Nanobody design against an archaeal MobA-like protein

The target is a MobA-like NTP transferase domain-containing protein from Archaea, possibly just one domain of it.

Target sequence: MYTALILAGGLSSRMGQDKAFMHGGVPRLAKELRQSGCTKIVVLCGSEERAELFDEECWPDPEDADCLAEVIRWAINKLEGVIQFVPCDAFLVSSKFFTEMSIGVPLDGEGRRQPLLARIEKKGDIIHSNRIETMFQNIPSVKLPQILHEIKNFNDLNDFNQL

Starting nanobody, numbered sequentially along the chain: QVQLVESGGGLVQAGGSLRLSCAASGFTFSSGWMHWYRQAPGKEREWVAAIHLKFGVTHYADSVKGRFTISRDNAKNTVYLQMNSLKPEDTAVYYCNVYPKRGEVGDDDYWGQGTQVTVSS

Predicted structure:
């Protein structure tokens, strides 16, 4: 049982294309999450205008947030229990990933930590930082060797560190 | 019962054009996303394009951007894929896929059975 935070805000779109709606988009991710026993889905949609494009509960960014890290900390404080993060450009992630995932930061096929796919339980383990990697540095790594191909490097942080 | 029926496929020479249709029944276009996917023999299914049924917002895979156009006619409950400047690598079975508004016809997505497109060199 867990709540999913789908990260679809900020500058997720470039050149008139919005990754939240490509490759099945957020609707595909929501289906995969529900198939894995997710009990609540919230989309961090960035702006109120974009919320109408999603068929899920949406939280626009707080007015004074300057980066994704601030949005994430704000959103976590409004939730209870286990939280699964999912970037909207996780085009290959399936219900198998969410079923096998545990508390931690998953490693991709190159051994890199993917904090935007983390699952957390204790809010106090999140470091107060505006750098996503630093926020999650105290959370242990998780290896998922049979599904590494689903865990793609999502670290174009220019798309997510700028609001 | 939700049903999606693709049509308009066929054999065409490279550089040619085809227009695919996806006719929907069992629900009314109100909100949600329609997608085109394709699958070539021996390859994984590939996403091609998406359109929001209410607002008409569109997105395309890099491999087809500028050549393919997705559109809708909500009065006919139909989505189209206009495919121009076709290449042999566009050869595939093309499928439409819909995510209706959640709760309208359940919480699932639906697929058509596909239409074959063959582009000869």

Nothing was tested at the bench; all structures and effects on binding are model predictions.

What does P100V, in the nanobody's CDR3, do to the starting template? Computed binding goes down sharply. Pro100 only grazes the target's Asp55, and valine makes no lasting contact. Nearby, the binder's Arg102 lets go of target Arg34 and Asp55, while its Lys101 settles near target Arg34 and Glu56. Proline restricts the backbone, so its likely role is to hold the loop in shape.

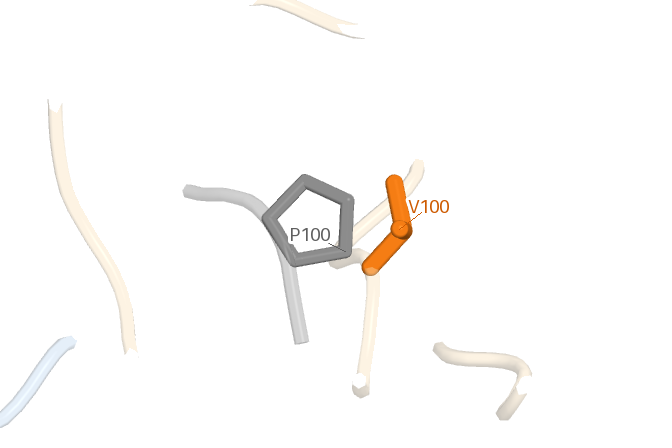
Position 100 in P100V, with the old side chain gray and the new one orange; target residues, blue in these close-ups, are too distant to appear here. Here and below, any dashes link polar atoms that lie close in one sampled model; the discussion ignores those that don't recur across predictions.

How does the mutant H59N+K101N+D109I fare? It is predicted to weaken binding greatly, and the model cannot place it reliably. In the template, His59 of CDR2 lies against the target loop residues Gln17, Asp18, Phe21 and Met22 and hydrogen-bonds to the Asp18 backbone. In CDR3, Lys101 brushes target Asp55 and Asp109 forms a salt bridge with target Lys31. Asparagine lacks histidine's ring and isoleucine cannot pair with a charge, but their separate costs are unknown.

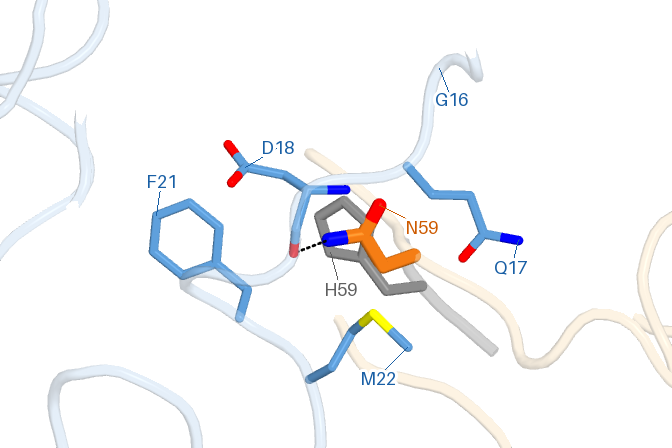
H59N beside target Gln17, Asp18, Phe21 and Met22.

What happens with T58S+Y99S+R102H? Computed binding falls a long way. Tyr99 of CDR3 rests on Pro27 and Arg28 in a target helix, whereas the small serine hardly reaches Pro27. His102 gives up arginine's packing on target Arg34, its backbone hydrogen bond to Asp55 and its salt bridge with Glu56. The binder's Asp108 also loses its salt bridge to target Lys31. Since Ser58 in CDR2 merely skims target Gln17, the thinner CDR3 contact is the likelier cause.

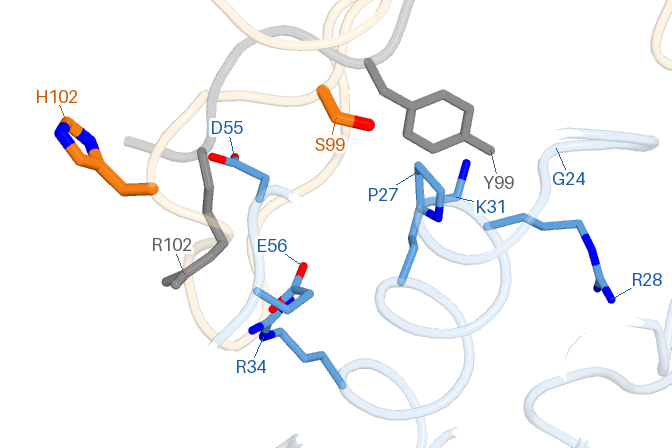
R102H and Y99S, with target Pro27, Arg28, Arg34, Asp55 and Glu56.

What is the effect of V57L+D108R+D109E? These replacements are predicted to weaken binding substantially. Leu57 in CDR2 sits more fully on the target's Leu53 than valine does, and Glu109 keeps the salt bridge to target Lys31. Arg108, however, drops aspartate's bridge to that lysine and finds no other partner. This is the visible loss, though the longer side chains at 57 and 109 could also be responsible.

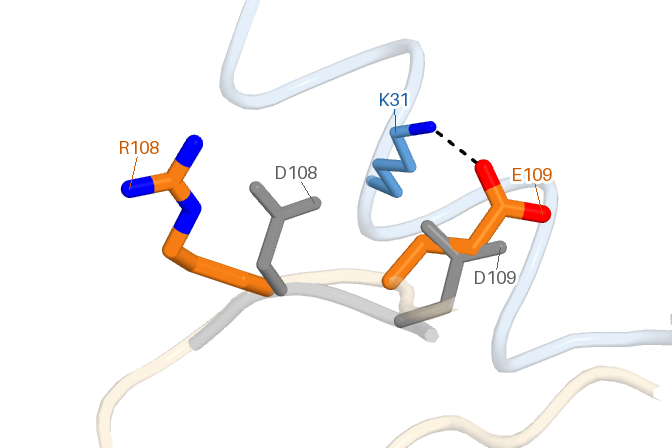
D109E and D108R near target Lys31.

Does D109N alter the prediction? Computed binding stays about level, and the template is kept. Asparagine still lies against the target's Lys31, with a hydrogen bond in place of the salt bridge. A neutral polar group of similar size seems able to stand in for the charge.

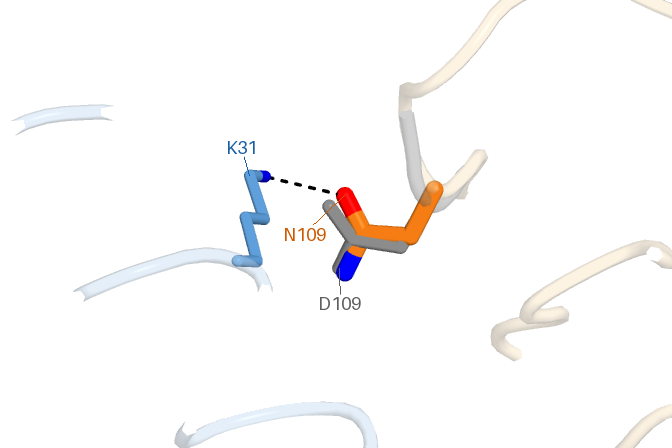
D109N next to target Lys31.

What about T58S by itself? It is predicted to strengthen binding, and this mutant becomes the template. Thr58 has no persistent contact with the target, and serine only brushes Gln17, so the contacts do not explain the gain. Removing a methyl group may let this part of CDR2 settle differently.

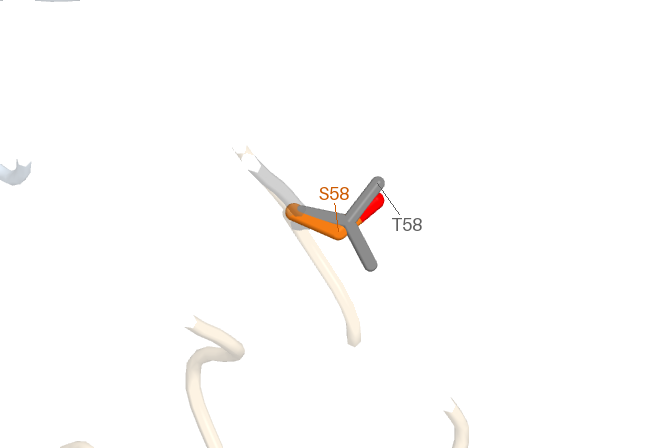
T58S, with no target residue near enough to be drawn.

How does H35F+F55P+D108K compare with the Ser58 template? Computed binding goes up, and all three replacements are carried forward. His35 in CDR1 touches the target's Gly24, while phenylalanine covers both Gly24 and Pro27. A flat hydrophobic ring suits the exposed backbone of a glycine and the ring of a proline. Pro55 in CDR2 keeps contact with target Leu53 but gives up Glu52, and Lys108 loses what was by now only a faint contact with target Lys31. Phe35 is a plausible source of the gain, though it is not tested alone.

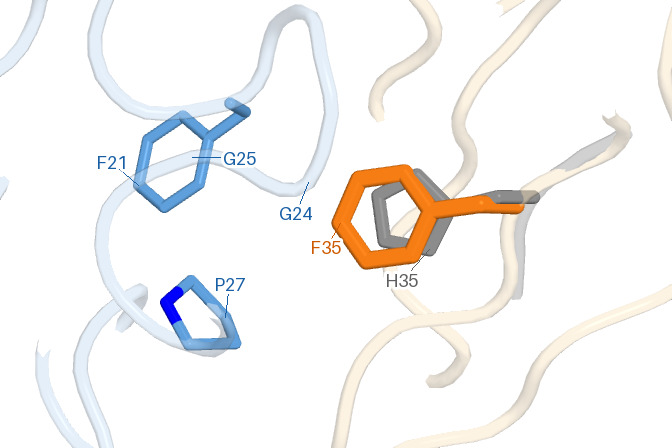
H35F with target Phe21, Gly24, Gly25 and Pro27.

What follows from F35L in this template? Computed binding drops steeply, and no dependable bound arrangement emerges. Leucine is hydrophobic too, but it is smaller and branched. The patch formed by target Gly24 and Pro27 appears to need a flat ring, which both histidine and phenylalanine supply.

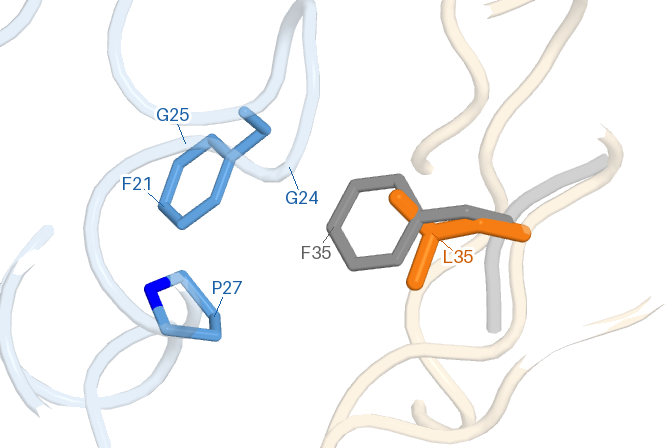
F35L laid onto the template's pose, near target Phe21, Gly24, Gly25 and Pro27.

Where does P55A+Y99R+R102P lead? It leads to a large fall in computed binding, with the nanobody's position left uncertain. In the template, Pro55 touches target Leu53, Tyr99 lies on target Pro27 and Lys31, and Arg102 hydrogen-bonds through its backbone to target Asp55. Arginine at 99 would bring positive charge to an already basic helix, and proline at 102 has no backbone NH and could bend the loop. Either might contribute, as might Ala55.

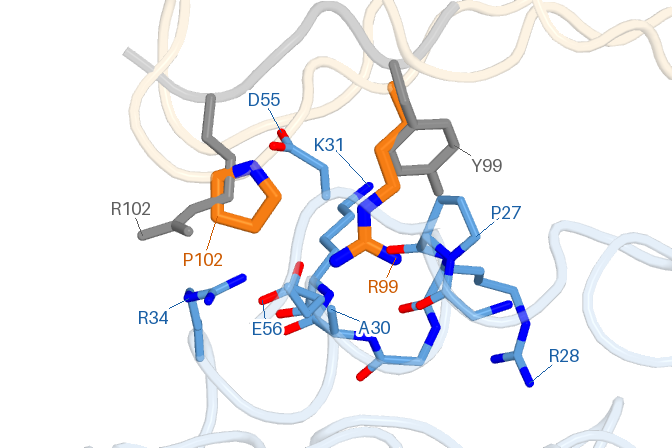
R102P and Y99R on the template's pose, with target Pro27, Arg28, Lys31, Arg34, Asp55 and Glu56.

What does R102D do alone? It is predicted to weaken binding severely, and the model finds no convincing complex. Arg102 sits between the target's positive Arg34 and its negative Asp55 and Glu56. Aspartate might complement Arg34, but it would also face both acids, and repulsion from them is a reasonable explanation.

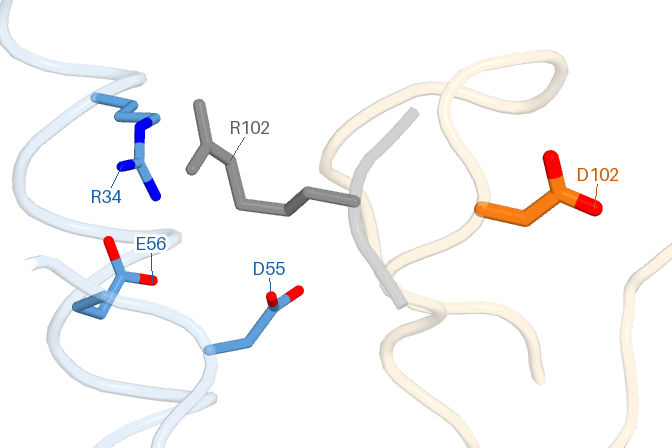
R102D overlaid on the template's pose, beside target Arg34, Asp55 and Glu56.

How does the template respond to F35G+Y99K+R102H? Computed binding goes far down, with no trustworthy placement. Gly35 and Lys99 remove rings that both rest on the target's Pro27, and the lysine would sit near target Arg28 and Lys31. His102 is shorter than the arginine that reaches target Glu56. Stripping the cover from Pro27 probably matters, but the replacements cannot be separated.

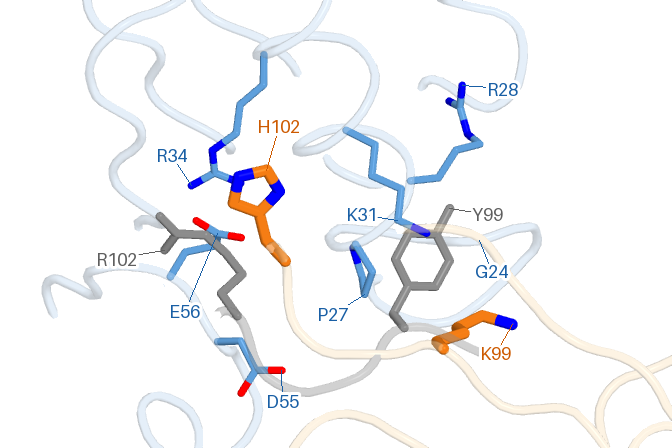
R102H and Y99K among target Pro27, Arg28, Lys31, Arg34, Asp55 and Glu56.

What is predicted for V57Y+H59N+R102N? The combination is predicted to weaken binding considerably. Tyr57 gains packing on the target's Leu53. Asn59 preserves the hydrogen bond to the target's Asp18 backbone and still touches Gln17, but loses histidine's packing on Asp18 and Phe21. Asn102 holds only target Arg34, which the binder's Asp107 now also touches. As with V57L, more contact at Leu53 fails to offset whatever is lost, perhaps here the fit of the His59 ring.

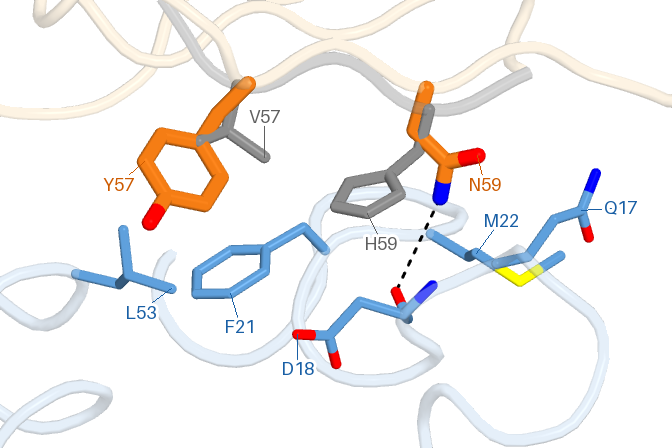
H59N and V57Y, with target Gln17, Asp18, Phe21, Met22 and Leu53.

What does F35I do? Computed binding declines heavily, and the docking becomes unreliable. Isoleucine branches close to the backbone and offers no flat face to target Gly24 and Pro27. Together with F35L, this suggests that shape matters here beyond hydrophobicity.

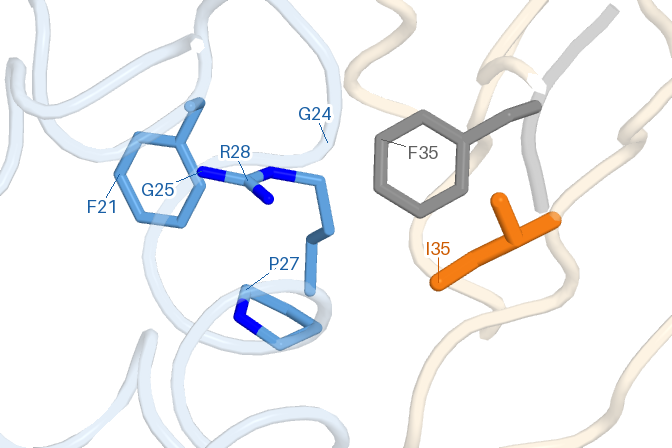
F35I near target Phe21, Gly24, Pro27 and Arg28.

How does W33G+V57A+Y99K turn out? This mutant is predicted to weaken binding by a wide margin, and its binding mode is unresolved. Trp33 of CDR1 spans the target's Phe21 and Pro27 and hydrogen-bonds to the Leu53 backbone, neither of which glycine can do. Lys99 again exchanges a ring for a positive charge beside target Lys31. Val57 has little contact to lose, so the missing aromatics are the stronger suspects.

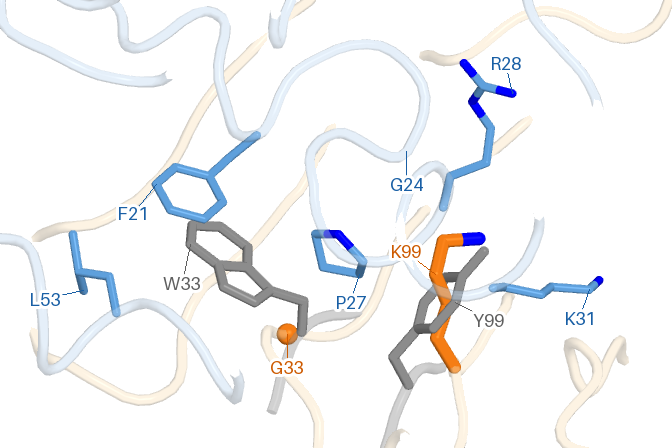
Y99K and W33G placed on the template's pose, with target Phe21, Pro27, Arg28, Lys31 and Leu53.

What comes of H59G+P100D+R102W? Computed binding is much lower, and the model settles on no clear complex. Gly59 removes the side chain that meets target Gln17, Asp18 and Phe21. Asp100 replaces the loop's proline with an acid near target Asp55, while Trp102 brings a bulky ring to a charged patch. Any of these could account for the result.

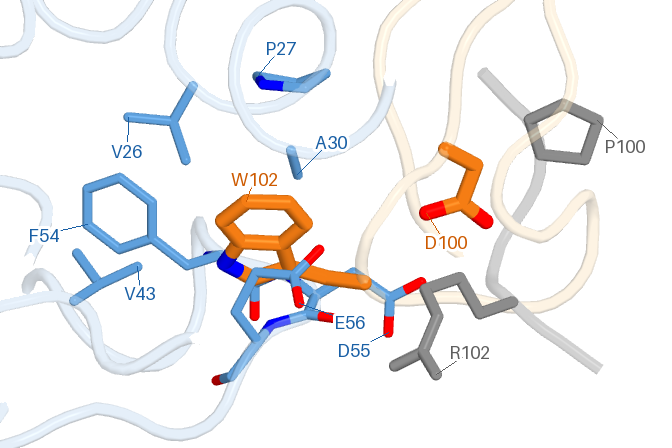
R102W and P100D on the template's pose, near target Pro27, Phe54, Asp55 and Glu56.

And what of W33Q+F35M+Y99H? Computed binding sinks markedly, again without a credible placement. All three original side chains touch the target's Pro27. Glutamine and methionine are flexible and lack rings, and histidine is smaller and more polar than tyrosine. The result fits a need for broad aromatic surfaces here, without showing which replacement costs most.

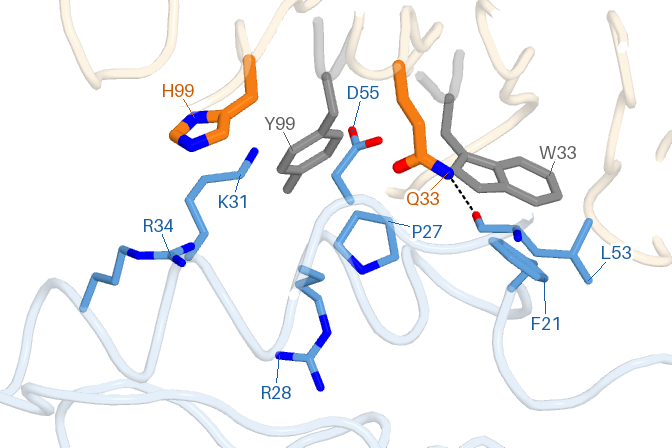
W33Q and Y99H with target Phe21, Pro27, Arg28, Lys31 and Leu53.

What difference does R102S make? Computed binding is essentially unchanged, and the template stays. Serine loses the links to target Asp55 and Glu56 and only skims Arg34, and the binder's Asp109 loses its packing on target Lys31. Other CDR3 residues appear to compensate: Pro100 meets target Lys31, Lys101 meets Asp55, and Asp107 meets Arg34. Arginine's salt bridge is thus dispensable, which suggests that R102D suffers from the acid it adds.

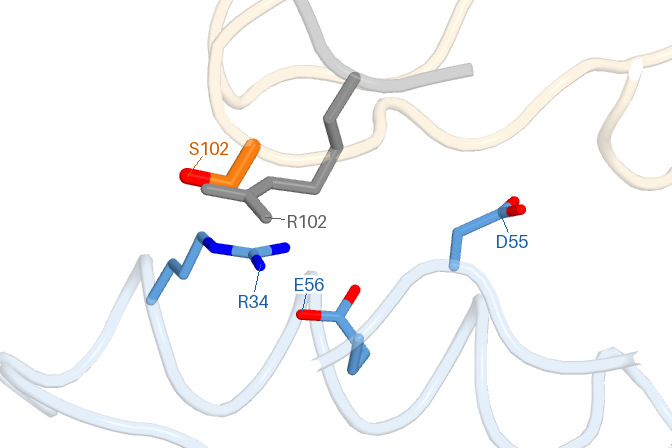
R102S beside target Arg34, Asp55 and Glu56.

What results from P55F+Y99F+R102K? The mutant is predicted to strengthen binding and becomes the template. Restoring Phe55 recovers contact with the target's Glu52 alongside Leu53. Phe99 extends tyrosine's contact with target Pro27 and Lys31 to Gly24 and Arg28, perhaps because the ring seats more closely without its hydroxyl. Lys102 lies against target Arg34 with no bridge to Glu56. The binder's Trp33, Pro100 and Lys101 also gain packing on target Leu53, Lys31 and Asp55, respectively. Broader packing may explain the gain, but no single replacement can be credited.

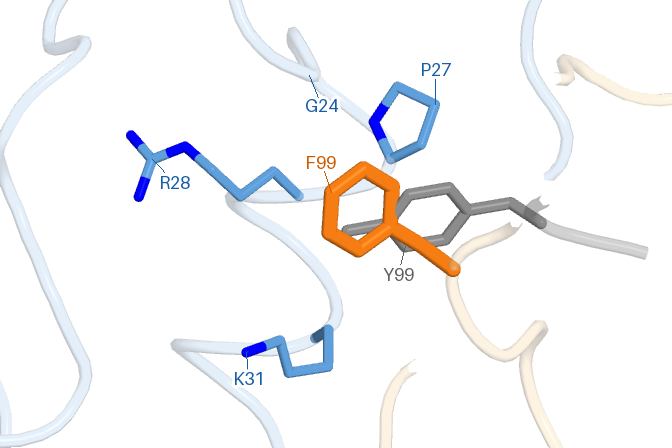
Y99F with target Gly24, Pro27, Arg28 and Lys31.

This mutant is the best design overall. It differs from the start by H35F+T58S+Y99F+R102K+D108K, its computed binding is far stronger, and its interface is modelled with confidence.

Final sequence: QVQLVESGGGLVQAGGSLRLSCAASGFTFSSGWMFWYRQAPGKEREWVAAIHLKFGVSHYADSVKGRFTISRDNAKNTVYLQMNSLKPEDTAVYYCNVFPKKGEVGDKDYWGQGTQVTVSS

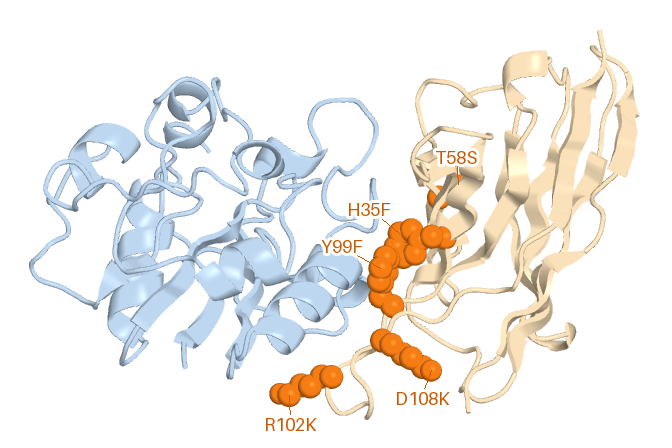
The final complex, with the target pale blue, the binder pale orange and side chains that differ from the start as orange spheres.

The predictions favor a binder that surrounds the target's Phe21, Gly24 and Pro27 with aromatic rings, supplied by Trp33, Phe35 and Phe99. The evidence is clearest at 35, where leucine and isoleucine each sharply lower computed binding; positions 33 and 99 are changed only in combinations. On one side, His52 and Phe55 cover target Leu53. His59, with Ser58 beside it, meets the target loop from Gln17 to Phe21, helped by framework Tyr60 and Lys65. Framework Trp47 rests on target Met22 and His23, and Tyr37 hydrogen-bonds to the Gly24 backbone, though no framework position is varied.

Along the target's charged edge, the predictions favor keeping Pro100, probably for loop shape, and a short polar partner for target Lys31 at 109, either aspartate or asparagine. Position 102 accepts arginine or serine, and lysine in the final combination. The replacements to avoid are aspartate at 102, valine at 100 and branched aliphatic side chains at 35. With less certainty, the predictions also disfavor shrinking Trp33 or His59, and putting a small or positively charged residue at 99.